# Changing an antibody's contacts with an Arthrobacter monooxygenase

The target is antibiotic biosynthesis monooxygenase from Arthrobacter.

Target sequence: METSAYAIVHFFPGGTKDQYEASVAAAHPGEGQRPPGQIFHAAGPSDGGWRVIAIHESKESWESFRDSTLMPLLQKGVEGGFTTMPEATEIPLHNLLM

Starting antibody Fv, numbered sequentially along each chain: VH: EVQLVQSGAEVKKPGESLKISCKGSGYGFANKVIGWVRQMPGKGLEWMGMISIGDGLTYYSEKFKVQVTISADKSISTAYLQWSSLKASDTAMYYCARLAQSRTYNKDYWGQGTLVTVSS VL: DIVMTQTPLSLSVTPGQPASISCRSSQSLLQSGGNTNVHWYLQKPGQSPQLLIYEVSNRASGVPDRFSGSGSGTDFTLKISRVEAEDVGVYYCMQYTIVNTTFGQGTKVEIK

This is the structural model for those sequences.
């Protein structure tokens, strides 16, 4: 079954849990809440850094969140947050079962 | 084990377009973040901007924001720096680089440089 | 943009003597993971820049222990305890962030 859902996987080399928590606190609408259009969010340590897996209802949904929220925060800087551009892997999803 | 190999030197005239390349090898290059650095003759290093290869997202320093285009083709592990209309003041050495990120990712990788000469 | 200001811009050193290069940022730099993303580079004549010091004080692989870095906030220093002939070139400090990566002007080090 086809879907318009879109996954983006970010890897922050050397990233830490504390950096992730500060960044999420700045970027998400509230504790435990996902941004508009984000239907999945998971994160954890990986390969000596930090990995974030997000699924949006569409690529356009991801780009809207990226451009309206994430980019302005990165330009201002988030105290204690991630300070480098992550490595990105995009996956236009063929199937999504949750 | 990322290696960065840049395209060869260029001699151009003002008004001509140019696209130079930075081809990477090694594991996982298609999702790396690559920066571009300018060095004018006899001058210091200037950060121009960077690109996330995996999704094409770019950042430009304010000085270069409208002067160049940074792009990538992840299918061939290549980043690009492009001018639509060269000026004599674009004469410089251009480096691509993948910078150290942390104690765990503590190595820089730099291309050999591409010399661009723009003269009448 | 954050401005990184190096002093001195030129340094002429007798072999075996110490050298010190200062780098000052126009604003206090963000700390991440317990360190600040200030790096030091050496560009030898005719070569690409090479990393000497990352995150203020950590020597890159293969860099002799006569090189050391220190600093915090807005003030950062590279020290060479005993300058050798192979150390000639231009030294740059750099702060690294996604939107505010900038180099200092460079410090040319020559042997007397």
């Amino acid at each position: 079954m086809e879907t318009s859902a879109y996954a983006i996987v970010h890897f922050f080399p050397g990233g830490t849990k504390d950096q992730y928590e500060a960044s999420v606190a700045a970027a998400h609408p509230g504790e435990g809440q996902r941004p508009p259009g984000q239907i999945f969010h998971a994160a954890g340590p990986s390969d000596g850094g930090w990995r974030v897996i997000a699924i949006h209802e569409s690529k356009e949904s991801w780009e809207s969140f990226r451009d309206s929220t994430l980019m302005p925060l990165l330009q201002k800087g988030v105290e204690g947050g991630f300070t480098t551009m992550p490595e990105a892997t995009e996956i236009p999803l063929h199937n999504l079962l949750m | 084990e990322v290696q960065l190999v840049q395209s060869g030197a260029e001699v151009k005239k003002p008004g001509e377009s140019l696209k130079i390349s930075c081809k990477g090898s090694g594991y996982g290059f298609a999702n790396k973040v690559i920066g571009w650095v300018r060095q004018m003759p006899g001058k210091g290093l200037e950060w121009m901007g960077m690109i996330s290869i995996g999704d094409g997202l770019t950042y430009y320093s304010e000085k270069f924001k409208v002067q160049v285009t940074i792009s990538a083709d992840k299918s061939i592990s290549t980043a690009y720096l492009q001018w639509s209309s060269l000026k004599a003041s674009d004469t410089a050495m251009y480096y691509c680089a993948r910078l150290a990120q942390s104690r765990t990712y503590n190595k820089d990788y730099w291309g050999q440089g591409t010399l661009v000469t723009v003269s009448s | 943009d954050i401005v990184m200001t190096q002093t001195p811009l030129s340094l002429s050193v007798t072999p075996g003597q110490p050298a010190s290069i200062s780098c000052r940022s126009s604003q206090s730099l963000l700390q991440s993971g317990g360190n600040t993303n200030v790096h030091w580079y050496l560009q030898k004549p005719g070569q690409s820049p090479q990393l000497l010091i990352y995150e203020v004080s950590n020597r890159a692989s293969g860099v002799p222990d006569r090189f050391s870095g220190s600093g915090s906030g807005t003030d950062f220093t590279l020290k060479i305890s005993r300058v050798e002939a192979e150390d000639v070139g231009v030294y740059y400090c750099m702060q690294y962030t996604i939107v505010n990566t900038t180099f200092g002007q460079g410090t040319k080090v020559e042997i007397k």

None of these antibodies has been made or assayed, so every structure and binding effect is a prediction.

Trial 1. Heavy-chain D55R and Y105I come together with light-chain N37Q. In the starting design, which is the first parent, Asp55 rests against target Ala88, Tyr105 touches target Phe11 and Pro13, and Asn37 hydrogen-bonds to target Thr83. If tested, this variant is expected to come out far behind the parent. It has no reliable bound structure, and the loss cannot be assigned to one change from this trial alone.

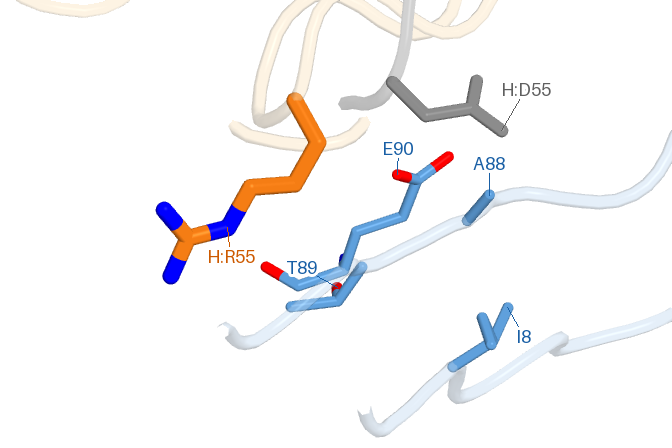
Heavy-chain D55R, with the old side chain gray, the new one orange, and target Ile8, Ala88, Thr89 and Glu90 blue. The close-ups each come from a single predicted structure, whose polar contacts are dashed; the discussion ignores those that don't recur across predictions.

Trial 2. Heavy-chain S52L enlarges a CDR-H2 serine that sits against target Met85. Against the parent, it likely loses heavily on predicted binding. Leucine reaches target Met85, Glu87 and Ala88, while heavy-chain Asp55 leaves Ala88 and forms a salt bridge with target Arg66. The added bulk may disturb how the loop sits, despite the extra contacts.

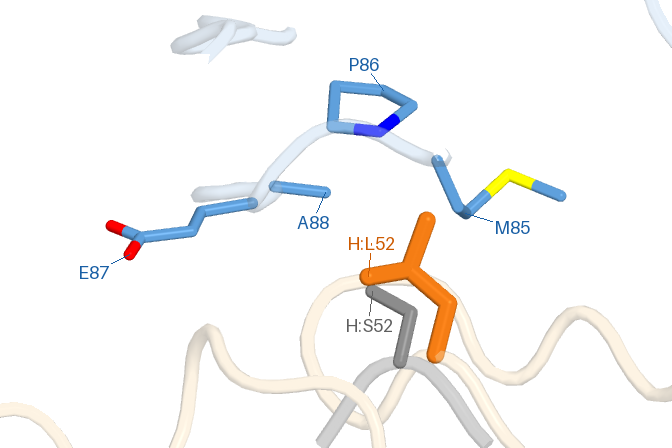
Heavy-chain S52L beside target Met85, Pro86, Glu87 and Ala88.

Trial 3. Heavy-chain S52G removes the same side chain from its place against target Met85. When this change is modeled, the complex is destabilized. Glycine only grazes Met85, and target Glu90 loses its salt bridge to heavy-chain Lys74 while lying near the negative heavy-chain Asp55. With larger and smaller residues both behind, serine seems to fit the available space.

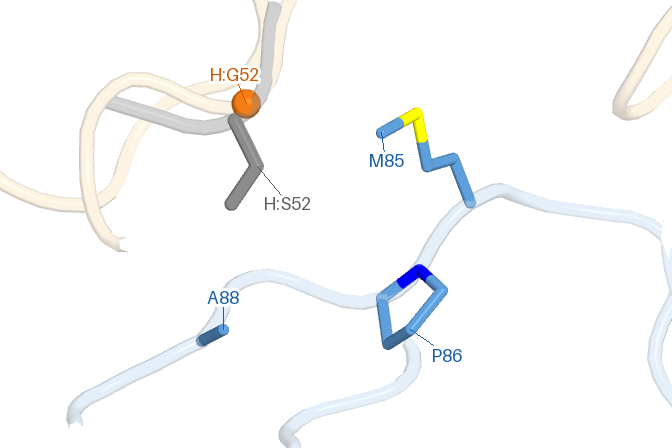
Heavy-chain S52G beside target Met85, Pro86 and Ala88.

Trial 4. Heavy-chain N31Y replaces a CDR-H1 asparagine that touches target Glu87. If tested, it is predicted to trail the parent. Tyrosine lies against target Thr89 instead, and light-chain Ser32 gains a hydrogen bond to the backbone of target Gly80. The hydroxyl-bearing ring may suit this spot poorly, though the contacts do not show why.

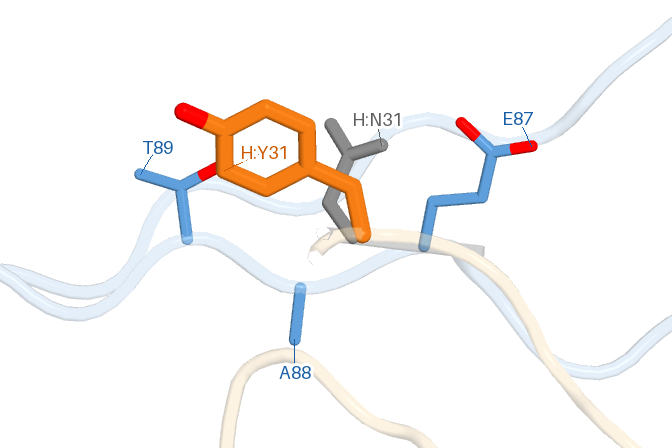
Heavy-chain N31Y near target Glu87, Ala88 and Thr89.

Trial 5. Light-chain Y96H changes a CDR-L3 tyrosine that leans on target Thr84. Against the parent, it likely loses on predicted binding. Histidine only skims target Thr83 and Thr84. Target Glu90 again loses heavy-chain Lys74 and sits near heavy-chain Asp55, and this unfavorable charge arrangement may matter more than the local packing.

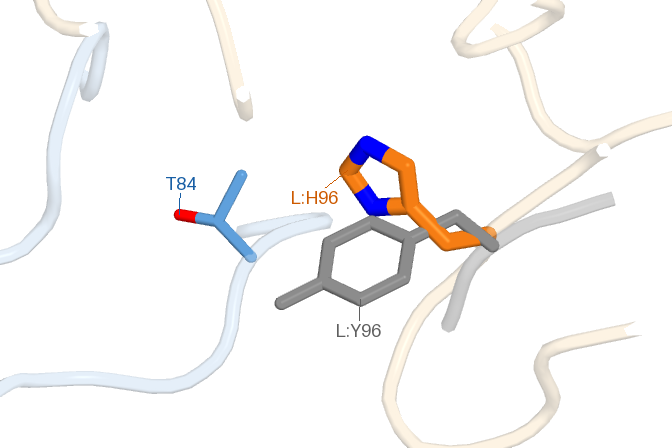
Light-chain Y96H beside target Thr84.

Trial 6. Heavy-chain D55R, now alone, reverses the charge of the CDR-H2 residue against target Ala88. In the model, the complex is strongly destabilized. No dependable bound arrangement emerges, but a long, positive side chain plausibly fits badly where a short, acidic one sits. This change could account for the first trial's loss, although that does not clear its two companions.

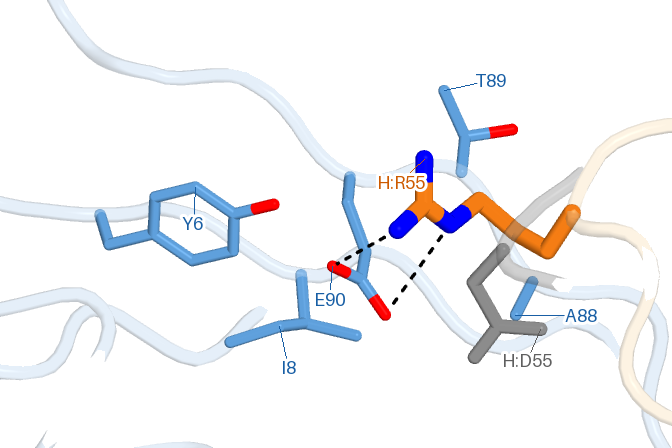
Heavy-chain D55R near target Tyr6, Ile8, Ala88 and Glu90.

Trial 7. Light-chain Y96M swaps the ring against target Thr84 for a flexible, nonpolar side chain. If tested, it is expected to finish about level with the parent, which stays. Methionine hardly reaches target Thr83. Heavy-chain Thr104 gains contact with target Gly48 and light-chain Ser32 bonds to the backbone of target Gly80, while heavy-chain Gln101 leaves target Pro13. The ring's packing on Thr84 appears dispensable.

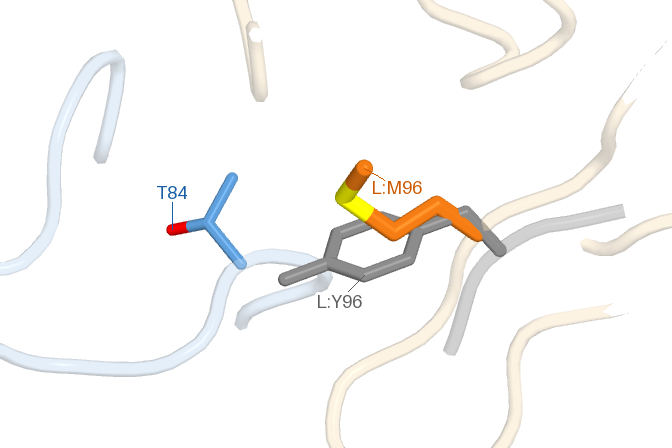
Light-chain Y96M beside target Thr84.

Trial 8. Heavy-chain V33M lengthens a CDR-H1 residue that touches target Met85. Against the parent, it likely loses on computed binding. The new methionine touches the same residue and adds no partners. The contacts leave the loss unexplained, though compact valine may be easier to hold in place.

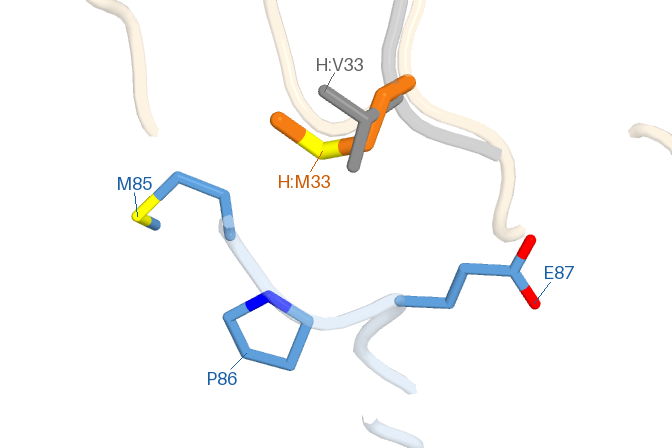
Heavy-chain V33M near target Met85, Pro86 and Glu87.

Trial 9. Light-chain N37P removes the CDR-L1 amide that hydrogen-bonds to target Thr83. When it is modeled, the complex is about as stable as before, and the parent is kept. Proline makes no lasting contact with the target, suggesting that this hydrogen bond contributes little overall.

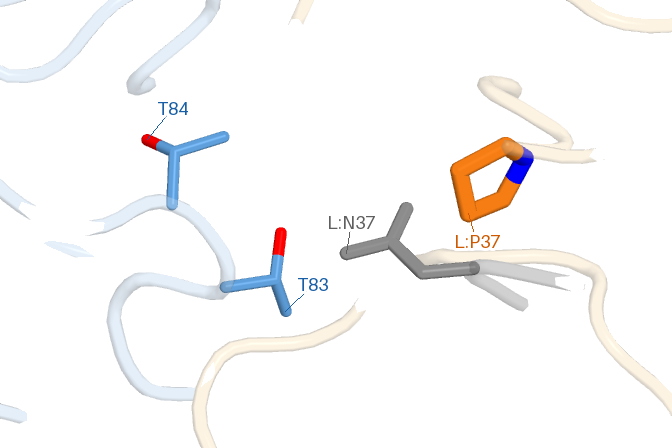
Light-chain N37P near target Thr83 and Thr84.

Trial 10. Light-chain N37T replaces the same partner of target Thr83 with threonine. If tested, it is predicted to fall behind the parent. Threonine only brushes Thr83. Since proline gives up the hydrogen bond without a penalty, the cost may lie in how the branched side chain fits its own loop.

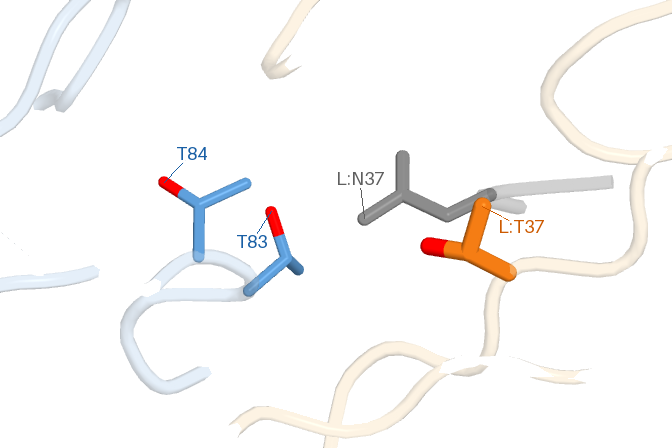
Light-chain N37T near target Thr83 and Thr84.

Trial 11. Heavy-chain N31L exchanges the asparagine against target Glu87 for a nonpolar residue of similar size. Against the parent, it likely wins on predicted binding, and it becomes the new parent. Leucine makes only glancing contact with target Glu87, Ala88 and Thr89, while heavy-chain Leu57 gains contact with target Leu74. The benefit may therefore be indirect, through hydrophobic packing elsewhere.

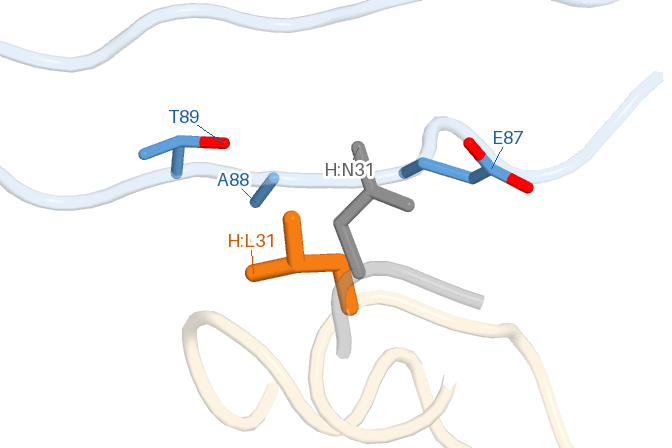
Heavy-chain N31L near target Glu87, Ala88 and Thr89.

Trial 12. Heavy-chain S52T adds a methyl group to a serine that, in this parent, touches target Met85 and hydrogen-bonds to the backbone of target Pro86. The modeled complex is destabilized. Threonine trades both interactions for contact with target Ala88, and heavy-chain Asp55 loses contact with target Glu90. Even one branch seems enough to misplace the hydroxyl.

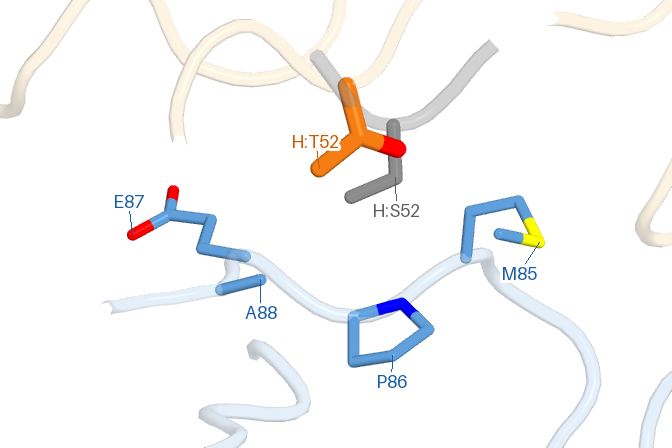
Heavy-chain S52T beside target Met85, Pro86, Glu87 and Ala88.

Trial 13. Light-chain Y96S shrinks a tyrosine that now both touches target Thr84 and hydrogen-bonds to the backbone of target Met85. If tested, it is expected to come out roughly level, so the parent stays. Serine scarcely meets target Thr83. Heavy-chain Ser52 and Leu57 lose their packing on target Met85 and Leu74, respectively, and light-chain Ile98 loses its backbone bond to Thr83. The contacts do not explain why this costs so little.

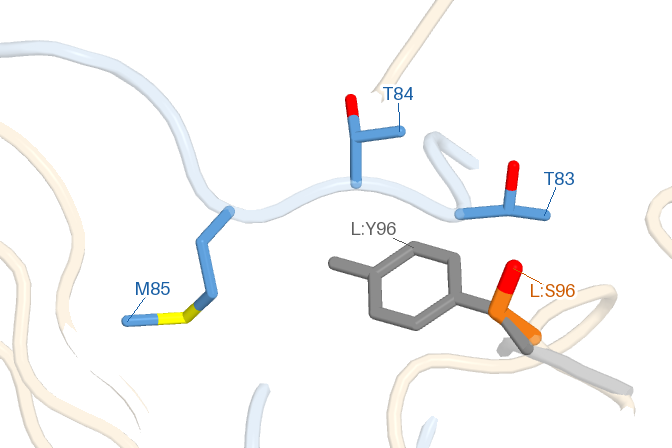
Light-chain Y96S near target Thr83, Thr84 and Met85.

Trial 14. Heavy-chain L31F puts a ring where leucine grazes target Glu87, Ala88 and Thr89. Against the parent, it likely ties on predicted binding, and leucine stays. Phenylalanine settles against Thr89 with no evident gain. Its tolerance here suggests that ring size alone does not explain tyrosine's earlier loss.

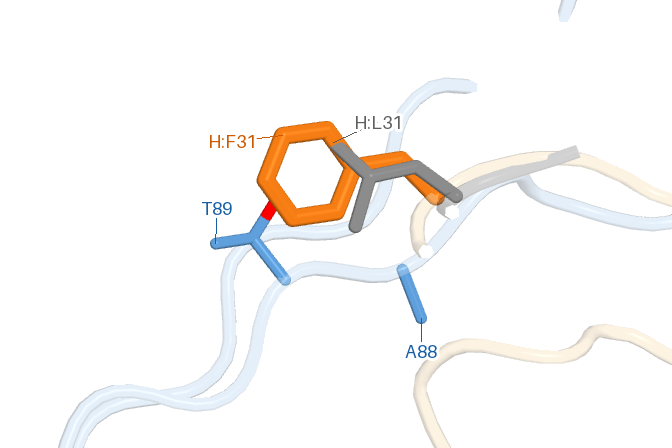
Heavy-chain L31F beside target Ala88 and Thr89.

Trial 15. Heavy-chain S102L enlarges a CDR-H3 serine that touches target Pro13. When it is modeled, the stability of the complex is essentially unaffected, and the change is not kept. Leucine touches target Gly14 instead, apparently an even exchange.

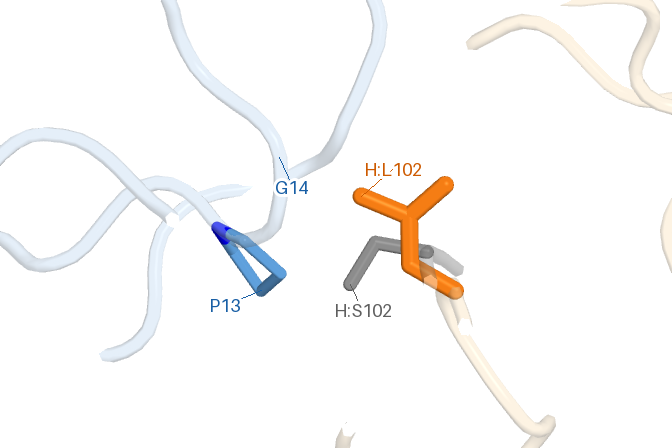
Heavy-chain S102L beside target Pro13 and Gly14.

Trial 16. Heavy-chain D55P and G56R come with light-chain I98H. In the parent, Asp55 hydrogen-bonds to target His10, makes a backbone hydrogen bond to target Arg66, and touches target Trp62, Ala88 and Glu90. Heavy-chain Gly56 skims target Met71. Light-chain Ile98 lies against target Leu74, Thr83, Thr84 and Met85, bonding backbone to backbone with Thr83. If tested, the combination is predicted to fall far behind the parent. No trustworthy bound structure results. Lost hydrogen bonds, crowding in CDR-H2 and a polar ring in a largely nonpolar site could each contribute.

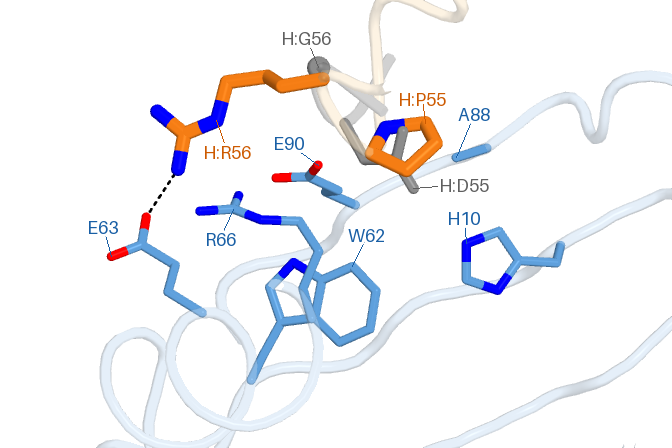
Heavy-chain D55P and G56R near target His10, Trp62, Arg66, Ala88 and Glu90.

Trial 17. Heavy-chain T104V replaces a hydroxyl with a methyl group in CDR-H3, where threonine hydrogen-bonds to the backbone of target Asp47. Against the parent, it likely wins on predicted binding and is carried forward. Valine nestles against target Phe11, Pro13 and Gly48. Heavy-chain Gln101 moves from Pro13 to touch target Met85 and bond to its backbone, and heavy-chain Ser102 bonds to the backbone of target Gly14, although heavy-chain Leu57 loses target Leu74. The nonpolar patch probably suits valine better, letting its neighbors settle into new hydrogen bonds.

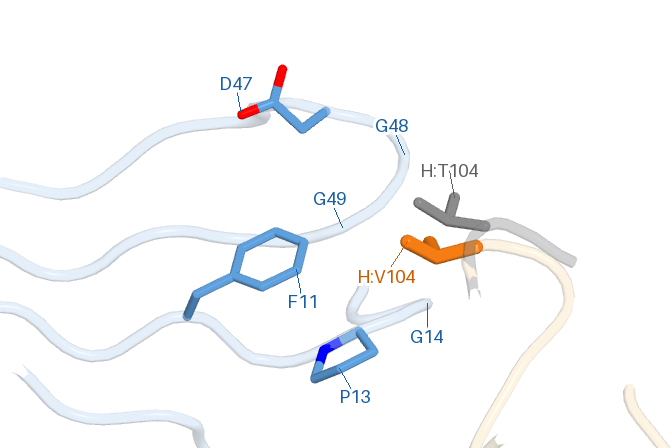
Heavy-chain T104V among target Phe11, Pro13, Asp47 and Gly48.

Trial 18. Heavy-chain L31N restores the starting asparagine, alongside light-chain G33N and Y96F. In the parent, neither Leu31 nor Gly33 holds a steady contact, while Tyr96 touches target Thr84 and bonds to the backbone of target Met85. When these changes are modeled, the complex is stabilized, and all three are kept. Heavy-chain Asn31 bonds backbone to backbone with target Ala88. Light-chain Asn33, in CDR-L1, bonds to the backbone of target Gly14 and touches target Thr16. Light-chain Phe96 only brushes target Thr83 and Thr84, and heavy-chain Leu57 regains target Leu74. The new contacts plausibly outweigh those lost, but no single change can take the credit.

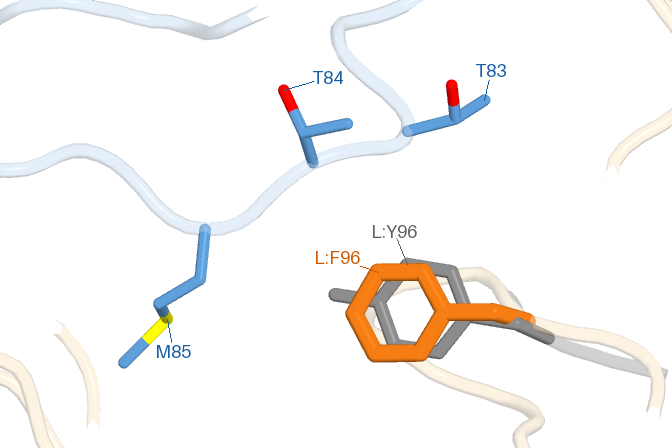
Light-chain Y96F near target Thr83, Thr84 and Met85.

The design from trial 18 is the best overall, with predicted binding far better than that of the start. Its net changes are heavy-chain T104V and light-chain G33N and Y96F.

Final sequence: VH: EVQLVQSGAEVKKPGESLKISCKGSGYGFANKVIGWVRQMPGKGLEWMGMISIGDGLTYYSEKFKVQVTISADKSISTAYLQWSSLKASDTAMYYCARLAQSRVYNKDYWGQGTLVTVSS VL: DIVMTQTPLSLSVTPGQPASISCRSSQSLLQSNGNTNVHWYLQKPGQSPQLLIYEVSNRASGVPDRFSGSGSGTDFTLKISRVEAEDVGVYYCMQFTIVNTTFGQGTKVEIK

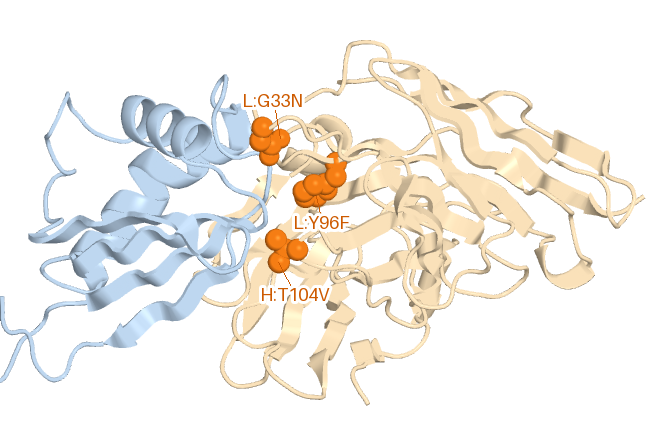
The final complex, with the target pale blue, the antibody pale orange and the side chains that differ from the start as orange spheres.

The predictions favor a binder that closely surrounds the target stretch from Thr83 to Glu90. Heavy-chain Val33, Met50, Ser52 and Gln101 and light-chain Ile98 gather around target Met85, while Ile98 and heavy-chain Leu57 and Tyr59 give target Leu74 hydrophobic company. The positive heavy-chain Lys32 and Lys74 pair with target Glu87 and Glu90, though neither lysine is varied here.

On the heavy chain, the preferred side chains are compact valine at 33, small, unbranched serine at 52, short, acidic aspartate at 55, and nonpolar valine at 104, facing target Phe11 and Pro13. On the light chain, a hydrogen-bonding asparagine at 33 and phenylalanine at 96 are supported only as a set with heavy-chain Asn31. The predictions argue most strongly against leucine at heavy-chain 52 and arginine at heavy-chain 55. They also disfavor glycine or threonine at heavy-chain 52 and methionine at heavy-chain 33. Heavy-chain 31 and light-chain 37 and 96 allow more variety, but tyrosine, threonine and histidine, respectively, are best avoided there.